# Refining a minibinder against a bacterial Se/S carrier-like protein

The target is a bacterial putative Se/S carrier protein-like domain-containing protein: MKFERYIYLMVRDGLIIFNSVHKVMSAEKYLKSCGVNAKVMPVPRQLSSDCGLALVFPLDELEVTRTVLAEPEYAEHSLYALEAGGEYRLMR

The starting design is a 65-residue minibinder: MTPEEERERLKREFRELGGREHFDSAADFEEFIDQMAYNIVAYREEGEEAQAEKYERAAAEFAAQ

The two are predicted to dock like this:
Amino acid sequence: MKFERYIYLMVRDGLIIFNSVHKVMSAEKYLKSCGVNAKVMPVPRQLSSDCGLALVFPLDELEVTRTVLAEPEYAEHSLYALEAGGEYRLMR
Amino acid sequence: MTPEEERERLKREFRELGGREHFDSAADFEEFIDQMAYNIVAYREEGEEAQAEKYERAAAEFAAQ
């Protein structure tokens, strides 16, 4: 357990998928206003989405990010963590 | 046209569409354009035209925001 926690001290990315480009752009602005370093990127080909765009953000900002995503406007989303080895793991 | 030529053509098209202002730096915008073009070319080489079209539509919608 502690070895696993030590391995995860390196910065990891989270990824958020929404069902529209409008929500991606709206959430990006809101997250940035809360101090989250969110960026728009295409949804990676190993994942799928209706709109093709996603937000990437540093996982060390996950707590603030979840607070934003709890708003009703953003209730419909998928949240992933990028793991060692390049795979995305669905969170929740 | 080679996949590499198609990727560069798409990047030029996406630069002309706009959306640079949504990024903090030109480097972030260039990375976004490059990843969009890569996904489109990769899907077309696999015969997944519907997936490629999804990303092309997304680029246009993004630029219009």

The site centers on the target's strand residues Val40, Met41, Pro42 and Leu53, a hydrophobic patch extended by helical Val21 and Met25. Charged Lys32, Lys39 and Arg45 and the Ser49–Gly52 loop also take part. The binder meets this surface mainly with helices 2 and 3.

Every structure and effect on binding here comes from computation, not experiment. Each candidate is made from, and compared with, the best design so far, called the parent sequence.

## A59Y

The binder's Ala59, in helix 3, has no lasting contact with the target. Once A59Y is made, the binder is predicted to grip about as tightly as the parent sequence, which stays. The tyrosine finds no partner either, while binder Asp24 loses its salt bridge to target Lys32.

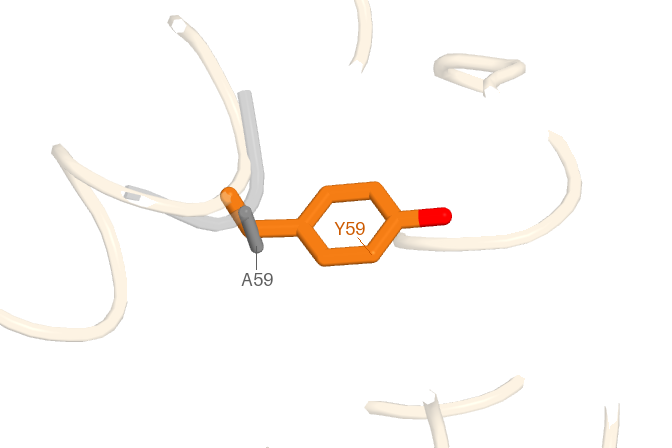
A59Y, old side chain gray and new orange; target residues, blue in close-ups, are too distant to draw here. These views use one predicted model apiece and draw its polar contacts as dashes; some don't hold up in repeat predictions, and the text doesn't count them.

## Q35L+K54E

Binder Gln35 (helix 2) rests on target Pro42, while binder Lys54 (helix 3) hydrogen-bonds to the target's Ser49 backbone and touches Asp50. Relative to the parent sequence, Q35L+K54E greatly weakens the predicted association and is dropped. The leucine keeps Pro42 and adds target Tyr6, but the glutamate only grazes target Ser49 and Cys51. The lost hydrogen bond and an acid near Asp50 may contribute.

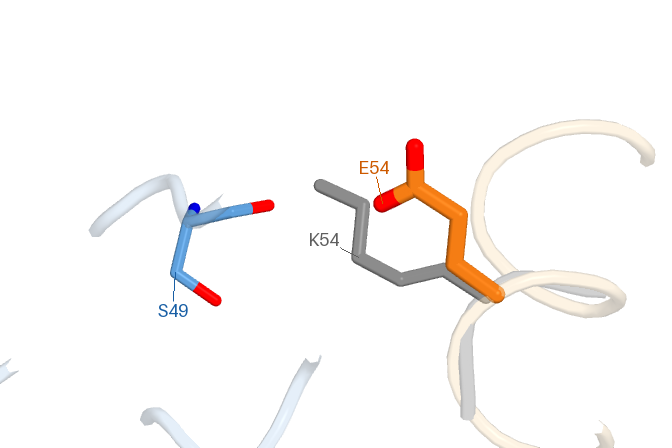
K54E near target Ser49, with the old binder laid onto the new pose.

## M36F

Binder Met36, in helix 2, lies against target Pro42 and Leu53. Modelling M36F suggests much poorer binding, so methionine stays. The candidate cannot be placed reliably on the target; perhaps a rigid ring fits badly where a flexible chain fits well.

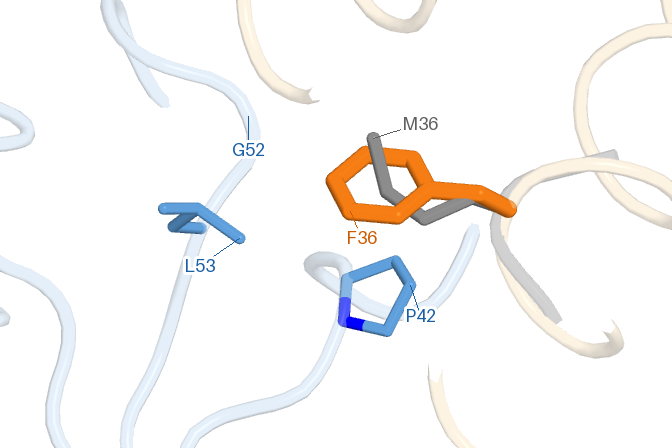
M36F with target Pro42, Gly52 and Leu53.

## I40V+F62L

Binder Ile40 (helix 2) has no stable target contact, whereas binder Phe62 (helix 3) covers target Met25, Val40 and Leu53. For this binder, I40V+F62L is predicted to help binding, and the candidate becomes the parent sequence. The new valine stays off the interface, and the leucine retains Met25 and Leu53. A smaller hydrophobic group may settle more easily, though neither replacement is tested alone.

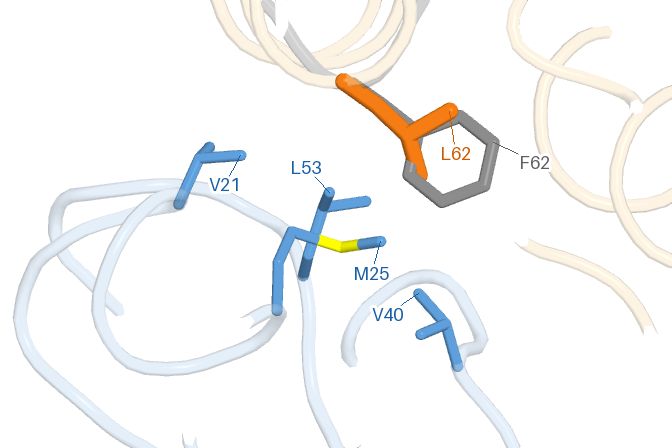
F62L with target Val21, Met25, Val40 and Leu53.

## Y55W+A58E

In helix 3, binder Tyr55 touches target Pro42 and Gly52 and hydrogen-bonds to the Val43 backbone; binder Ala58 meets target Leu53. With Y55W+A58E, the binder is expected to grip far more loosely than the parent sequence, which is kept. No dependable bound arrangement emerges. The bulkier ring, a charge beside hydrophobic Leu53, or both could be responsible.

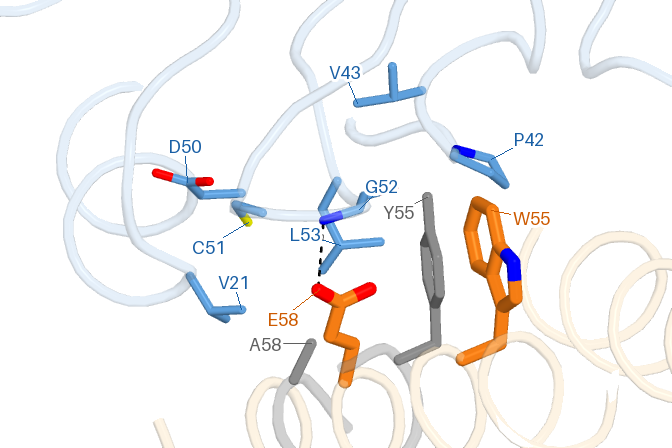
Y55W+A58E with target residues including Pro42, Val43, Gly52 and Leu53.

## M36L+E61R

Binder Met36 contacts target Pro42 and Leu53, and binder Glu61, in helix 3, touches target Val21. Compared with the parent sequence, M36L+E61R sharply weakens the computed association and is discarded. The binder shifts, and neither new residue holds a contact. Its Asn39 and Lys54 also let go of target Val43 and Cys51, respectively. Branched leucine may lack methionine's reach, although the arginine could share the blame.

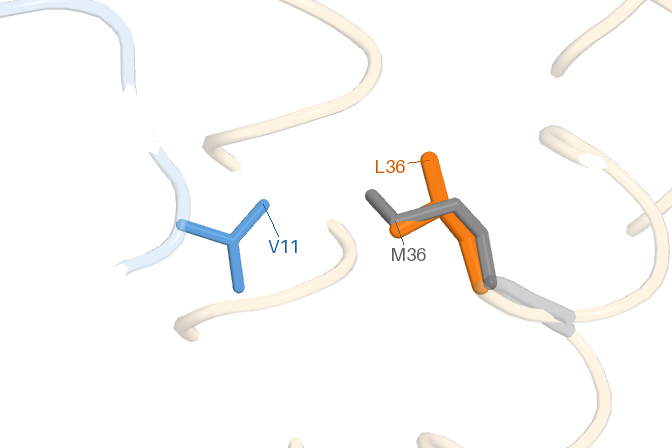
M36L near target Val11, with the old binder laid onto the new pose.

## N39D

Binder Asn39, in helix 2, hydrogen-bonds to the target's Val43 backbone and leans on its Arg45. Scoring N39D suggests better predicted binding, and the replacement is carried forward. Aspartate keeps the Arg45 contact but loses the hydrogen bond, and binder Lys54 leaves target Gly52. These contacts do not explain the gain; negative charge near Arg45 may help in this particular sequence.

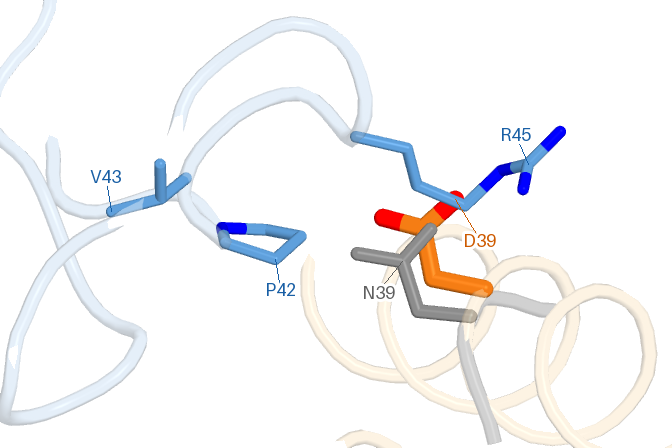
N39D with target Pro42, Val43 and Arg45.

## E46L

Binder Glu46, in helix 2, forms a salt bridge with target Arg45. Here, E46L hinders predicted binding and is not kept. Leucine makes no persistent contact, so the lost charge pair is the likely cost.

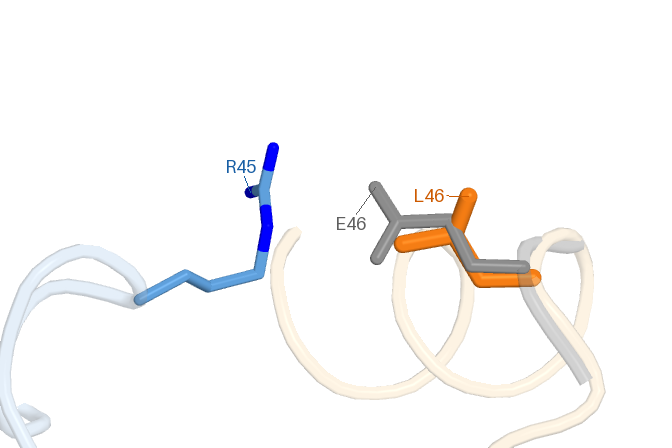
E46L with target Arg45.

## A42W+E46D

Binder Ala42, in helix 2, just brushes target Arg45, the partner of binder Glu46. Once A42W+E46D is made, the modelled grip is looser than that of the parent sequence, which stands. Tryptophan lies against Arg45, but aspartate, probably too short, loses the bridge. New contacts from binder Glu31 to target Tyr8, and from binder Asp34 and Gln35 to target Arg5, apparently fail to compensate.

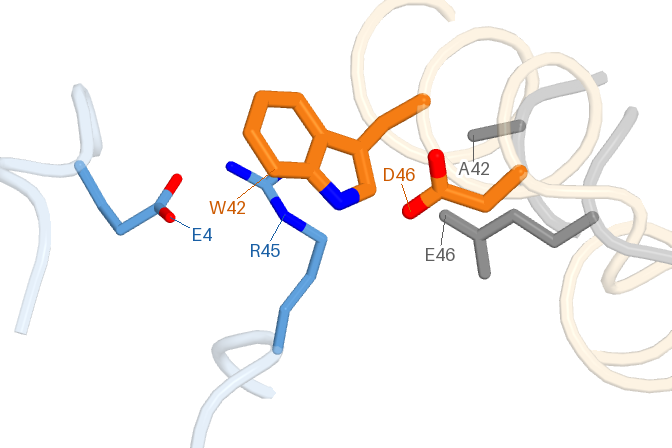
A42W+E46D with target Glu4 and Arg45.

## D28Y

Binder Asp28, in helix 2, makes a salt bridge to target Lys39. Relative to the parent sequence, D28Y leaves the predicted association essentially unaltered and is not adopted. Tyrosine rests along Lys39 and hydrogen-bonds to the target's Val40 backbone, plausibly an even trade for the bridge.

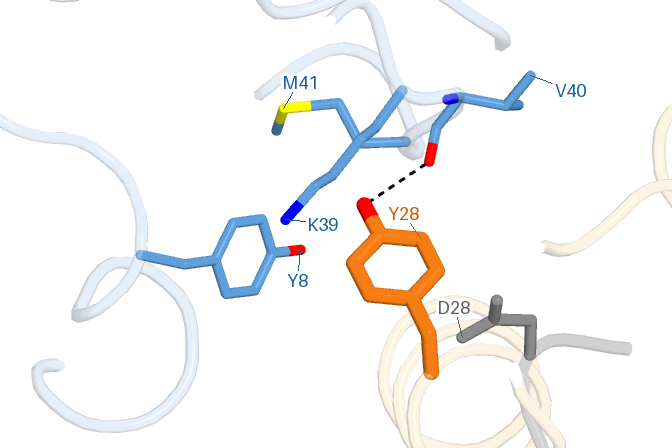
D28Y with target Tyr8, Lys39, Val40 and Met41.

## Q35V+Y55Q

Binder Gln35 and Tyr55 both touch target Pro42, and the tyrosine also reaches target Gly52 and the Val43 backbone. Modelling Q35V+Y55Q suggests far poorer binding, so both are set aside. The binder's placement is too uncertain to read contacts from. Polar glutamine may cover Pro42 poorly, and valine is less suited to a helix.

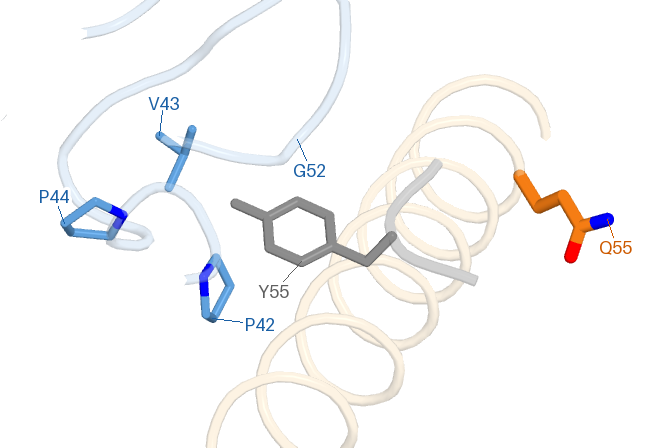
Y55Q laid onto the earlier design's pose, with target Pro42, Val43, Pro44 and Gly52.

## A42E+K54A

Binder Ala42 skims target Arg45, while binder Lys54 hydrogen-bonds to the target's Ser49 backbone and touches Cys51. For this binder, A42E+K54A is predicted to hinder binding severely and is dropped. The glutamate hardly reaches Arg45, and the new alanine hardly reaches Cys51, though binder Glu31 gains target Tyr8. Both candidates lacking Lys54 fare badly, which implicates its hold on the loop without isolating it.

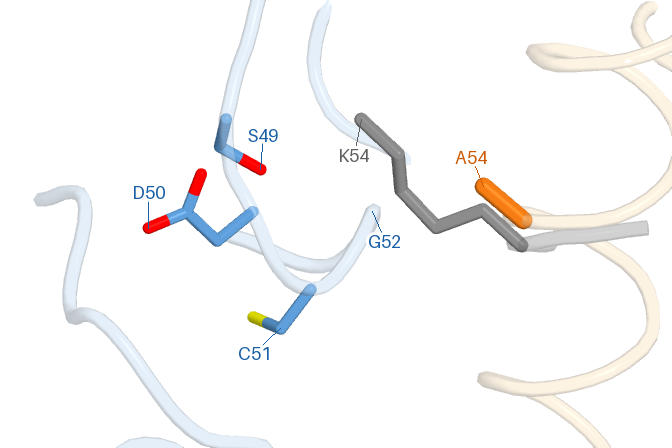
K54A with target Ser49, Asp50, Cys51 and Gly52.

## F29Y+Y55L

Binder Phe29, in helix 2, has no regular target partner; binder Tyr55 contacts target Pro42, Gly52 and the Val43 backbone. With F29Y+Y55L, the binder is expected to grip more tightly, making this the new parent sequence. Its Tyr29 remains unengaged, and its Leu55 keeps Pro42 and Gly52 without the backbone hydrogen bond. Binder Glu31 gains a salt bridge to target Lys39 and joins binder Gln35 against target Met41. Compact leucine may let helix 2 settle closer, but the credit belongs to the pair.

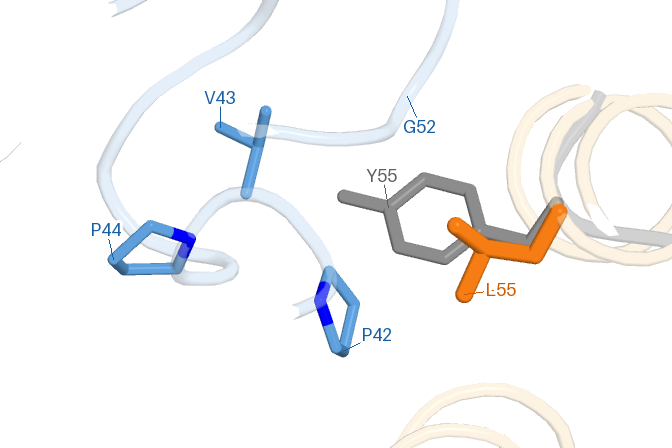
Y55L with target Pro42, Val43, Pro44 and Gly52.

## E61Q

Binder Glu61 sits against target Val21. Relative to the parent sequence, E61Q makes no real difference to the computed association, so glutamate stays. Glutamine preserves the contact, which suggests the charge matters little.

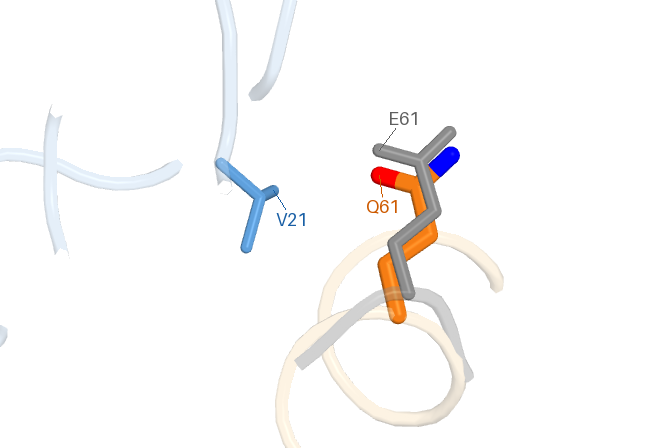
E61Q with target Val21.

## M36I+D39E

Binder Met36 spans target Pro42 and Leu53, and binder Asp39 touches target Arg45. Scoring M36I+D39E points to poorer predicted binding, and the parent sequence remains. Glutamate gains Pro42 and a salt bridge to Arg45, and binder Phe23 reaches target Val40. However, isoleucine loses Leu53, binder Asp28 and Glu31 release target Lys39, and Glu31 also leaves target Met41. These losses seem to outweigh the gains.

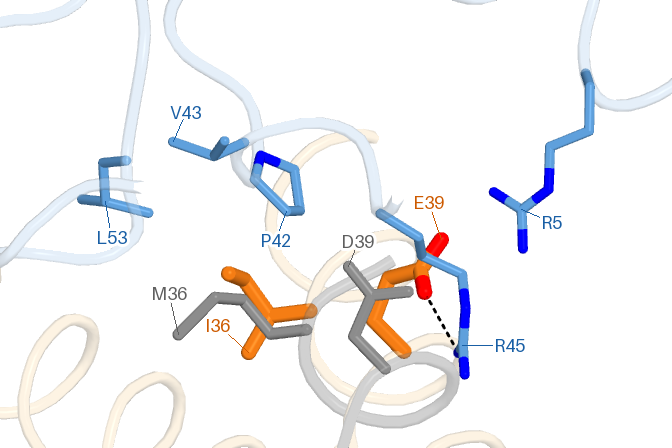
M36I+D39E with target Arg5, Pro42, Val43, Arg45 and Leu53.

## F32Y+E46F

Binder Phe32, in helix 2, nestles among target Val40, Met41, Pro42 and Leu53, while binder Glu46 pairs with target Arg45. In this binder, F32Y+E46F greatly hinders modelled binding and is rejected. Tyrosine touches only target Gly52 and Leu53, the new phenylalanine finds no partner, and binder Asp39 and Ala42 lose Arg45. A hydroxyl in the hydrophobic patch may compound the broken salt bridge.

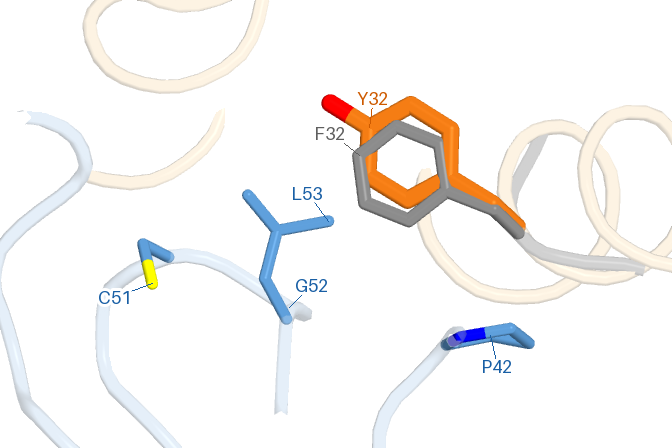
F32Y with target Pro42, Cys51, Gly52 and Leu53, the old binder laid onto the new pose.

## E61A

Binder Glu61 still contacts target Val21. Once E61A is made, the predicted grip is about as tight as that of the parent sequence, which is retained. Even alanine reaches Val21, so a long side chain appears unnecessary.

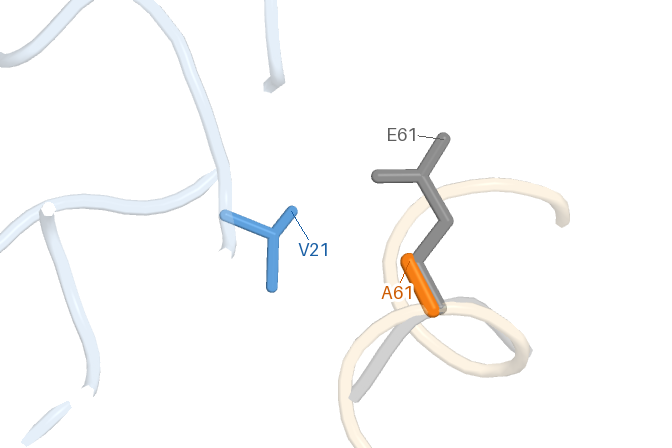
E61A with target Val21.

## D39N

Binder Asp39 lies against target Arg45, and this replacement restores the starting residue. Against the parent sequence, D39N leaves the predicted association about the same, so aspartate stays. Asparagine also touches Arg45, and aspartate's earlier advantage seems to depend on the surrounding sequence.

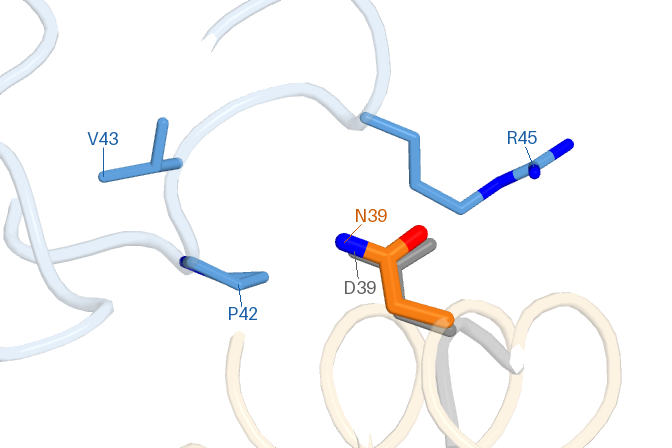
D39N with target Pro42, Val43 and Arg45.

## The resulting design

The best design carries F29Y+N39D+I40V+Y55L+F62L. It has a confidently modelled interface and is predicted to bind far better than the start.

Its sequence is: MTPEEERERLKREFRELGGREHFDSAADYEEFIDQMAYDVVAYREEGEEAQAEKLERAAAELAAQ

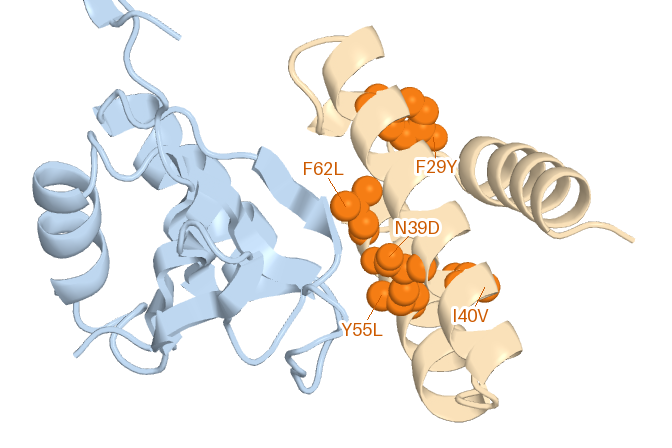
The final complex, target pale blue and binder pale orange, with side chains that differ from the start as orange spheres.

## What this target wants from a binder

The predictions favor a hydrophobic center of closely fitted side chains. Binder Phe32 and flexible Met36 cover target Pro42 and Leu53, with leucine at binder position 55 against target Pro42 and Gly52, and at 62 against target Met25 and Leu53. Every candidate replacing Met36 fares worse, although only phenylalanine is tested alone. Candidates adding bulk or polarity to this center are also disfavored.

Around the center, the predictions favor binder Glu46, long enough to bridge to target Arg45, and binder Lys54, which hydrogen-bonds to the target's Ser49 backbone. Acids at binder positions 24, 28 and 31 meet target Lys32 and Lys39. There is latitude at binder position 28 for tyrosine, at 39 for asparagine in the final sequence, and at 59 and 61. Shortening or removing the acid at 46, or giving up the lysine at 54, looks best avoided, even when new contacts appear elsewhere.